A minibinder for a bacterial peptidase A2 domain

A broad protein surface that mixes hydrophobic and polar groups poses a problem of matching: a partner must cover the nonpolar patches without stranding the polar groups between them. The site on this bacterial peptidase A2 domain-containing protein was of that kind, with aliphatic side chains on strands, aromatic rings on a loop, and amides and charges nearby. No binder described here was made or assayed, and all structures and outcomes are computed predictions.

The target sequence was: MTKTIPPATVAPGPLMAPPRPGTIPMSRIKQSIKVDGRLCWTLFDTGARNTYVIPSVAAALKVSVPTARVRTALGGSVKETNRATVLNAQIEGHPITTHALVIDEIDTDENGTPIEILFGTLAMQQWGIRLVPDEERLDLSHYPEEFVEF

The starting binder, with 68 residues in three helices, was: DIFEDFDDPEERQVFEALEAALLAWLRTLSPAERRRYIRQIRRFLARRAEDPDFEEYRDFQERALRQV

Modelled complex:
Amino acid sequence: MTKTIPPATVAPGPLMAPPRPGTIPMSRIKQSIKVDGRLCWTLFDTGARNTYVIPSVAAALKVSVPTARVRTALGGSVKETNRATVLNAQIEGHPITTHALVIDEIDTDENGTPIEILFGTLAMQQWGIRLVPDEERLDLSHYPEEFVEF
Amino acid sequence: DIFEDFDDPEERQVFEALEAALLAWLRTLSPAERRRYIRQIRRFLARRAEDPDFEEYRDFQERALRQV
């Protein structure tokens, strides 16, 4: 709520407070998505604004741009990133393109399997992706079909 | 749980890096593909011009488009 970008003119209110750690329900769905023909284990998480990829995923992407060192709290610990990229992927057969940060480690799932992509809310807004946690699935009915020709 | 938090200077630096990555990616496209992408993004943003839920994405994307 204390963002330095001009306020969205949305009145600040407790109904729109950011999620707090440990007070969920935060929506989280895990699903593999396809990057350059390989399935990448992905966490869709409304608690994260930005999208992140690990280096093995980033290696399949076309660009890598240095950034100033950036800190973020992921998986209960502070992590750092110093590169940005553009993620090209297919989610349930729907092409998406979104900017992403490269980070050495994101988290592991309940079986100890590394999360390879953290898909954040800005990208979900861009691509009309909604989470349906009760059914552990994505809702893609709002996917903007005008982007399918990339 | 994942919680993302940036100081204001770091947030600006993140936006700048993400913008640079988008511009670099656009340069990997053919001229026809880049024109199509820009046209489609402009239509997408125009349709959502008054939607506060897209304000941050819109501001980022519009700035990047001016540099193309």

Initially, the binder's first helix laid V14, L18, A21 and W25 across a target surface that included V63, V70, V86 and L101. Its second helix faced target F147, and its third reached target H99, Q125 and Q126. Each candidate was compared with the parent sequence, the best design up to that point.

The first candidate, A32G, ranked better. Neither alanine nor glycine at this position in the second helix touched the target steadily. Elsewhere, binder W25 and L29 gained contact with target F150, while binder E56 lost its salt bridge to target R49. Glycine may have let the helix settle differently, although that is only an inference. A32G was carried forward.

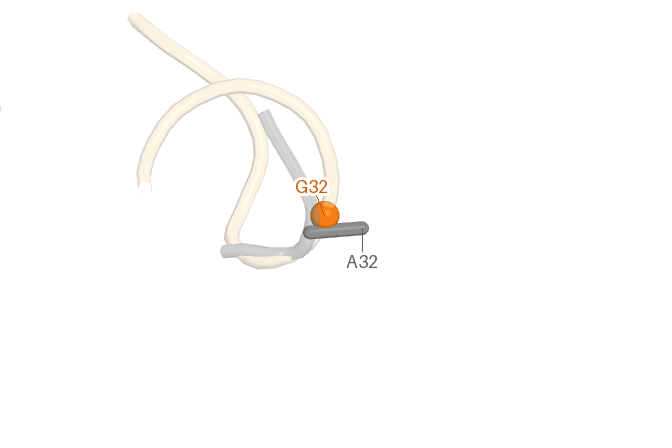
Binder mutation A32G is shown with no target residue near enough to draw; in the close-ups, old side chains are gray, new ones orange and target residues blue. These views use one predicted model apiece and draw its polar contacts as dashes; the text goes by what most predictions agree on, which may be fewer bonds.

I41L was predicted to be severely damaging. In the second helix, isoleucine had rested against target W127, whereas leucine met target F147. The binder shifted, and its W25 lost a hydrogen bond to target N88. Because the two side chains are isomers, the penalty probably reflected shape: branching close to the backbone seemed to suit this spot.

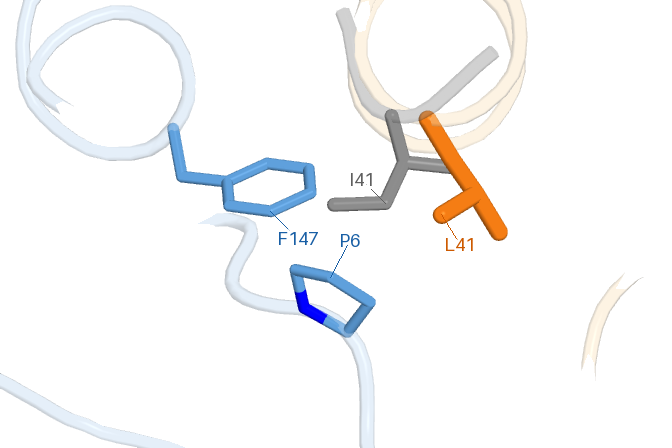
I41L is shown with target P6 and F147, the old binder superimposed on the new pose.

The pair R36K+R47K ranked worse. Both arginines, in the second helix, had only grazed the target, R36 near V148 to F150 and R47 near H142. Binder K36 settled against target F147, K47 found no lasting partner, and binder F6 and L22 lost their contacts with target V70 and H99. Preserving charge was not enough, but neither mutation could be blamed individually.

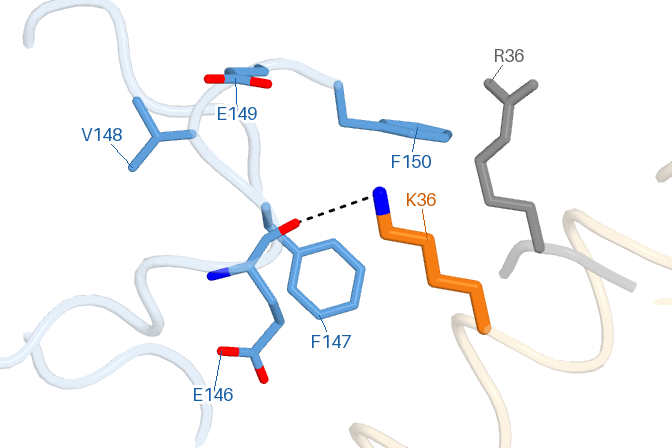
R36K is shown with target residues E146 through F150.

Q40R was predicted to diminish binding. The glutamine, also in the second helix, had lain against target F147 and V148 and hydrogen-bonded to the V148 backbone. Arginine exchanged that bond for a salt bridge with target E149, and the pose moved, separating binder W25 from target K62 and F150. An exposed ion pair, which competes with water, may have been poor compensation.

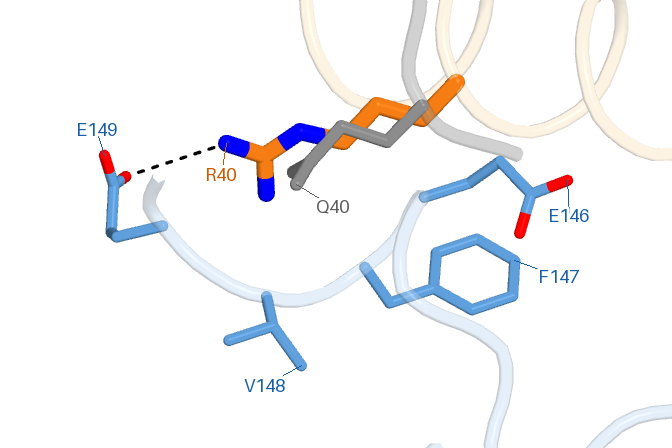
Q40R is shown with target E146, F147, V148 and E149.

With L22P, the design ranked far worse. Leucine had contacted target H99 from the first helix, but the proline variant could not be placed on the target with confidence. Proline lacks the amide hydrogen needed within a helix, so it probably distorted the scaffold as well as removing a contact.

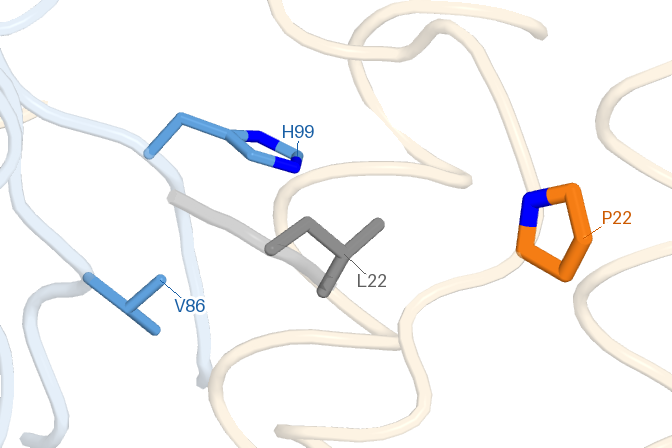
L22P is shown with target V86 and H99, the variant superimposed on the earlier design's pose.

F44L+L65F was predicted to boost binding. At position 44 in the second helix, phenylalanine had touched target W127, P144, E146 and F147, and leucine kept only W127 and P144. Position 65, in the third helix, had no steady target contact with either side chain. A smaller residue at 44 may have fitted more easily, or F65 may have helped the binder's own packing; their effects were not separated. Both joined the parent sequence.

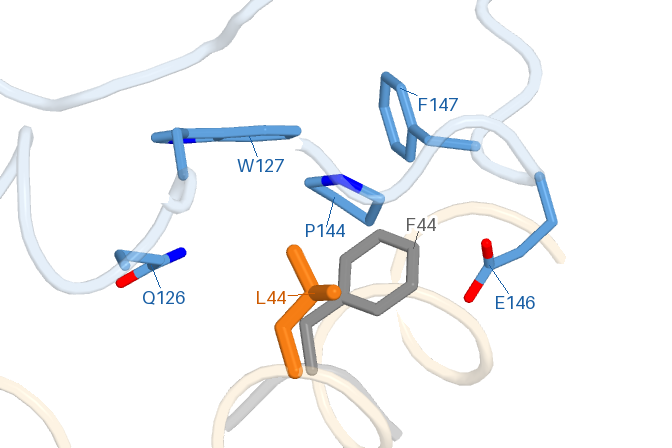
F44L is shown with target Q126, W127, P144, E146 and F147.

The candidate A17E+L44Y ranked worse. In the first helix, glutamate kept alanine's contact with target T67 and added a hydrogen bond to the backbone of target A68. Tyrosine at 44 left target W127, lay against target P144, E146 and F147, and bonded to the F147 backbone. Leaving W127 or placing a charge at 17 might have outweighed the new bonds, but the pair could not distinguish these explanations.

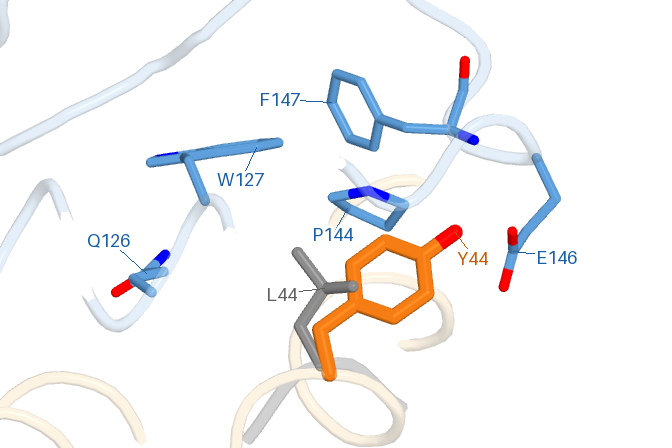
L44Y is shown with target Q126, W127, P144, E146 and F147.

L45H was predicted to be tolerated, with about the same rank. Leucine in the second helix had merely brushed target Q126, and histidine formed a hydrogen bond to it. That bond perhaps only replaced one with water, and the parent sequence was retained.

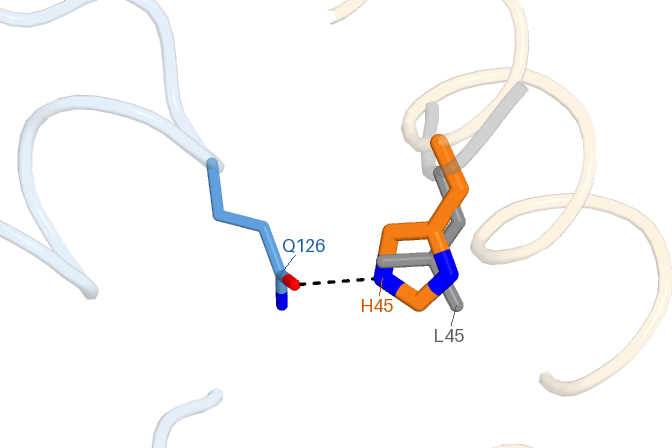
L45H is shown with target Q126.

I2V left the ranking essentially unchanged and was not adopted. In the binder's N-terminal loop, isoleucine had contacted target L74, whereas the shorter valine just skimmed target A73. The original hydrophobic contact apparently contributed little.

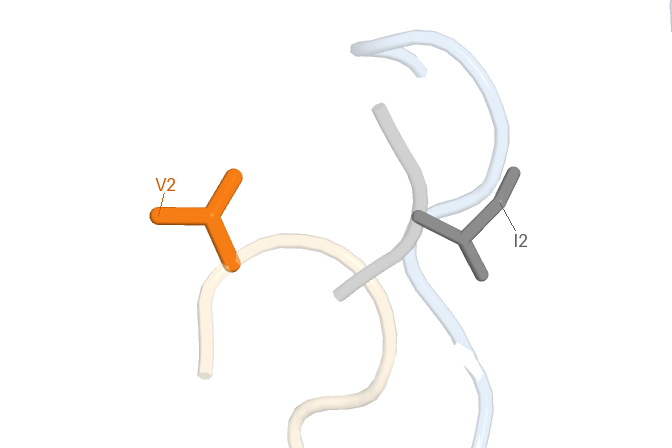
I2V is shown with the old binder superimposed on the new pose and no target residue close enough to draw.

The combination I2F+Q40R was predicted to be neutral. Phenylalanine at 2 kept target L74 and also reached target A48, Y52 and L118. Arginine at 40 lost the glutamine's bond to target V148 and hardly touched target F147. The ring may have offset a cost from arginine, but I2F was never examined alone and the parent sequence had changed since the earlier Q40R. Neither mutation was kept.

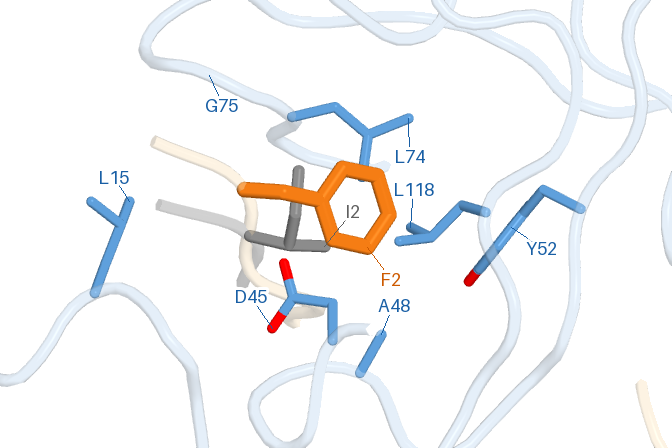
I2F is shown with nearby target residues, including A48, Y52, L74 and L118.

I2P ranked about level with the parent sequence, which stayed in place. Proline gave up the contact with target L74, and binder E4 lost hydrogen bonds to the backbone of target R49 and N50. A terminal loop can accommodate proline more readily than a helix, and these contacts seemed dispensable.

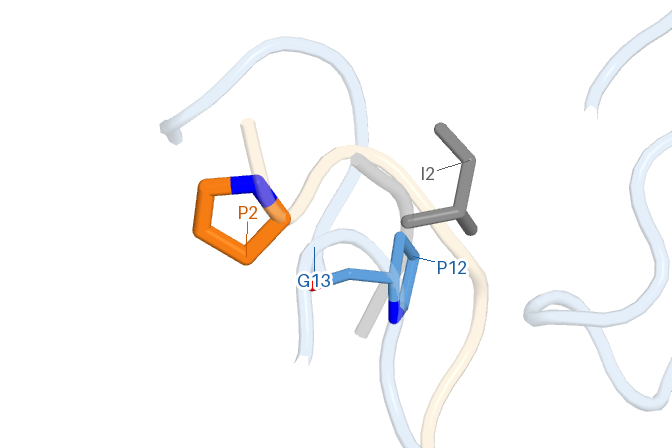
I2P is shown with target P12 and G13, the old binder superimposed on the new pose.

For E4D+E56N, no appreciable change in binding was predicted. Aspartate in the N-terminal loop preserved glutamate's hydrogen bonds to target R49, N50 and Y52, suggesting that a shorter carboxylate could serve the same polar patch. Position 56, in the third helix, had no persistent target contact before or after. The pair was set aside.

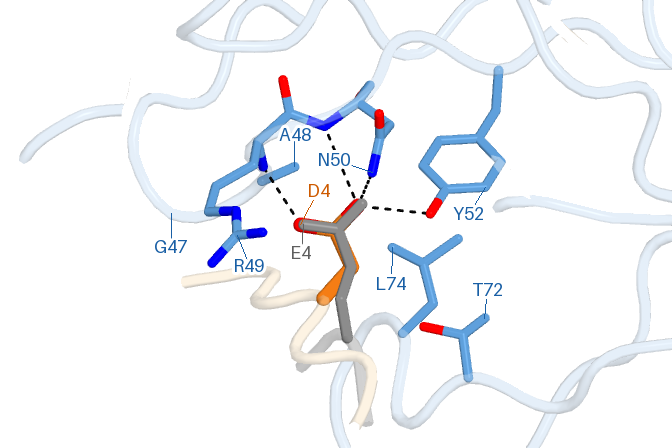
E4D is shown with surrounding target residues, including A48, R49, N50 and Y52.

F54Y was predicted to be tolerated, without a gain. Phenylalanine in the third helix had lain against target L122, Q125 and Q126. Tyrosine kept the contacts with L122 and Q125 and hydrogen-bonded to the backbone of L122 and Q126. Those bonds may only have repaid the cost of taking a hydroxyl out of water, and phenylalanine remained.

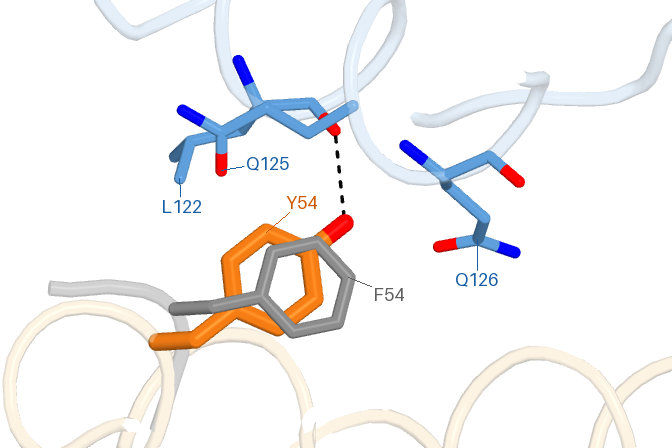
F54Y is shown with target L122, Q125 and Q126.

The ranking hardly moved with F6N. Replacing the loop's aromatic ring with a small amide removed its contact with target V70, and binder I2 also left target L74. This again suggested that the N-terminal loop supplied little of the predicted affinity. The mutation was not retained.

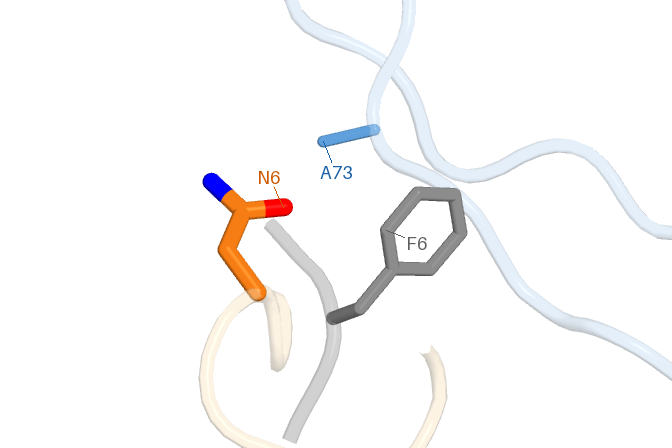
F6N is shown with target A73, the old binder superimposed on the new pose.

F3L likewise ranked about the same and was not carried forward. Phenylalanine had only lightly touched target T72 and A73, while the leucine variant formed a backbone-to-backbone hydrogen bond with A73. Such a bond requires no particular side chain, and it brought no evident benefit.

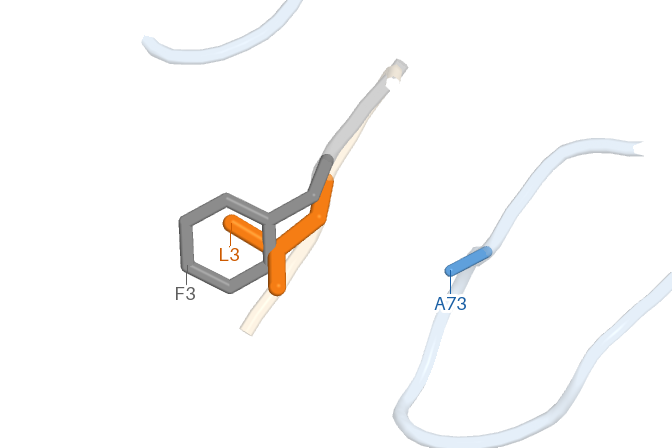
F3L is shown with target A73.

L44Q was predicted to be advantageous. Glutamine preserved leucine's contacts with target W127 and P144, and it added packing and a hydrogen bond with target Q126, although binder Y57 lost its own contact with that residue. The position apparently suited a flexible side chain whose methylenes could lie against rings while its amide found a polar partner. L44Q entered the parent sequence.

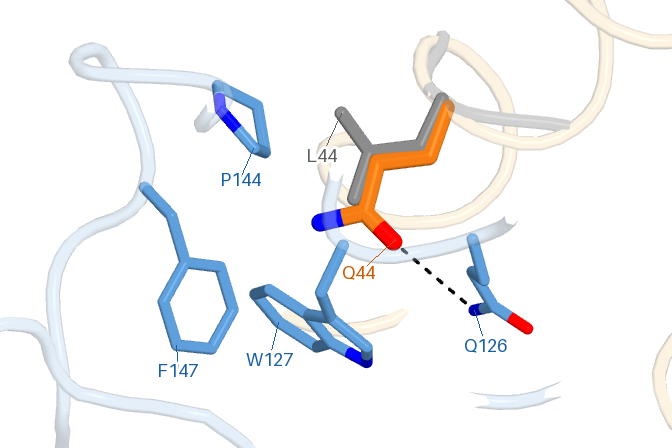
L44Q is shown with target Q126, W127, P144 and F147.

The best design overall combined A32G+F44Q+L65F relative to the start. It ranked far better than the starting binder, and its interface was predicted with confidence.

Its sequence was: DIFEDFDDPEERQVFEALEAALLAWLRTLSPGERRRYIRQIRRQLARRAEDPDFEEYRDFQERAFRQV

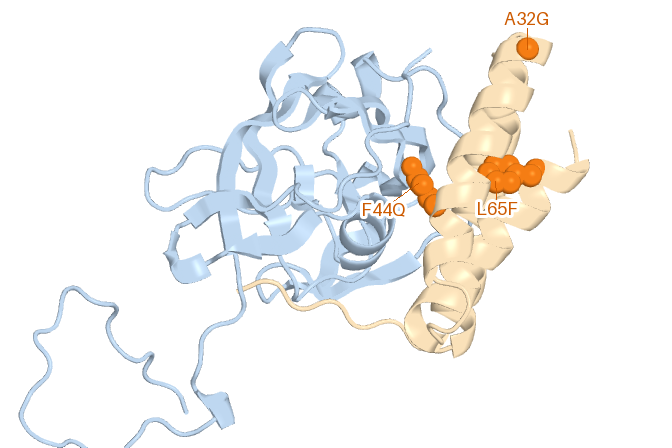
The final complex is shown with the target pale blue, the binder pale orange and the side chains that differ from the start as orange spheres.

Taken together, the predictions favored an intact, largely hydrophobic face on the first helix. Binder V14, L18, A21, L22 and W25 covered target V70, L101, T85, H99 and V86, with W25 also reaching target F150. On the third helix, binder F54, Y57 and F60 presented aromatic rings to target L122, Q125 and H99. Most of these positions were never varied, so their roles were inferred from the models.

The clearest preferences lay in the second helix: glutamine at 40 for the backbone of target V148, β-branched isoleucine at 41 against target W127, and glutamine at 44 among target Q126, W127 and P144. Glycine at 32 was favored without a steady target contact, and F65 was supported only as part of a pair. The N-terminal loop accepted varied side chains, and an extra hydrogen bond did not by itself ensure a better rank. The predictions argued most strongly against proline at 22 and leucine at 41, and also against arginine alone at 40 and the pairs R36K+R47K and A17E+L44Y.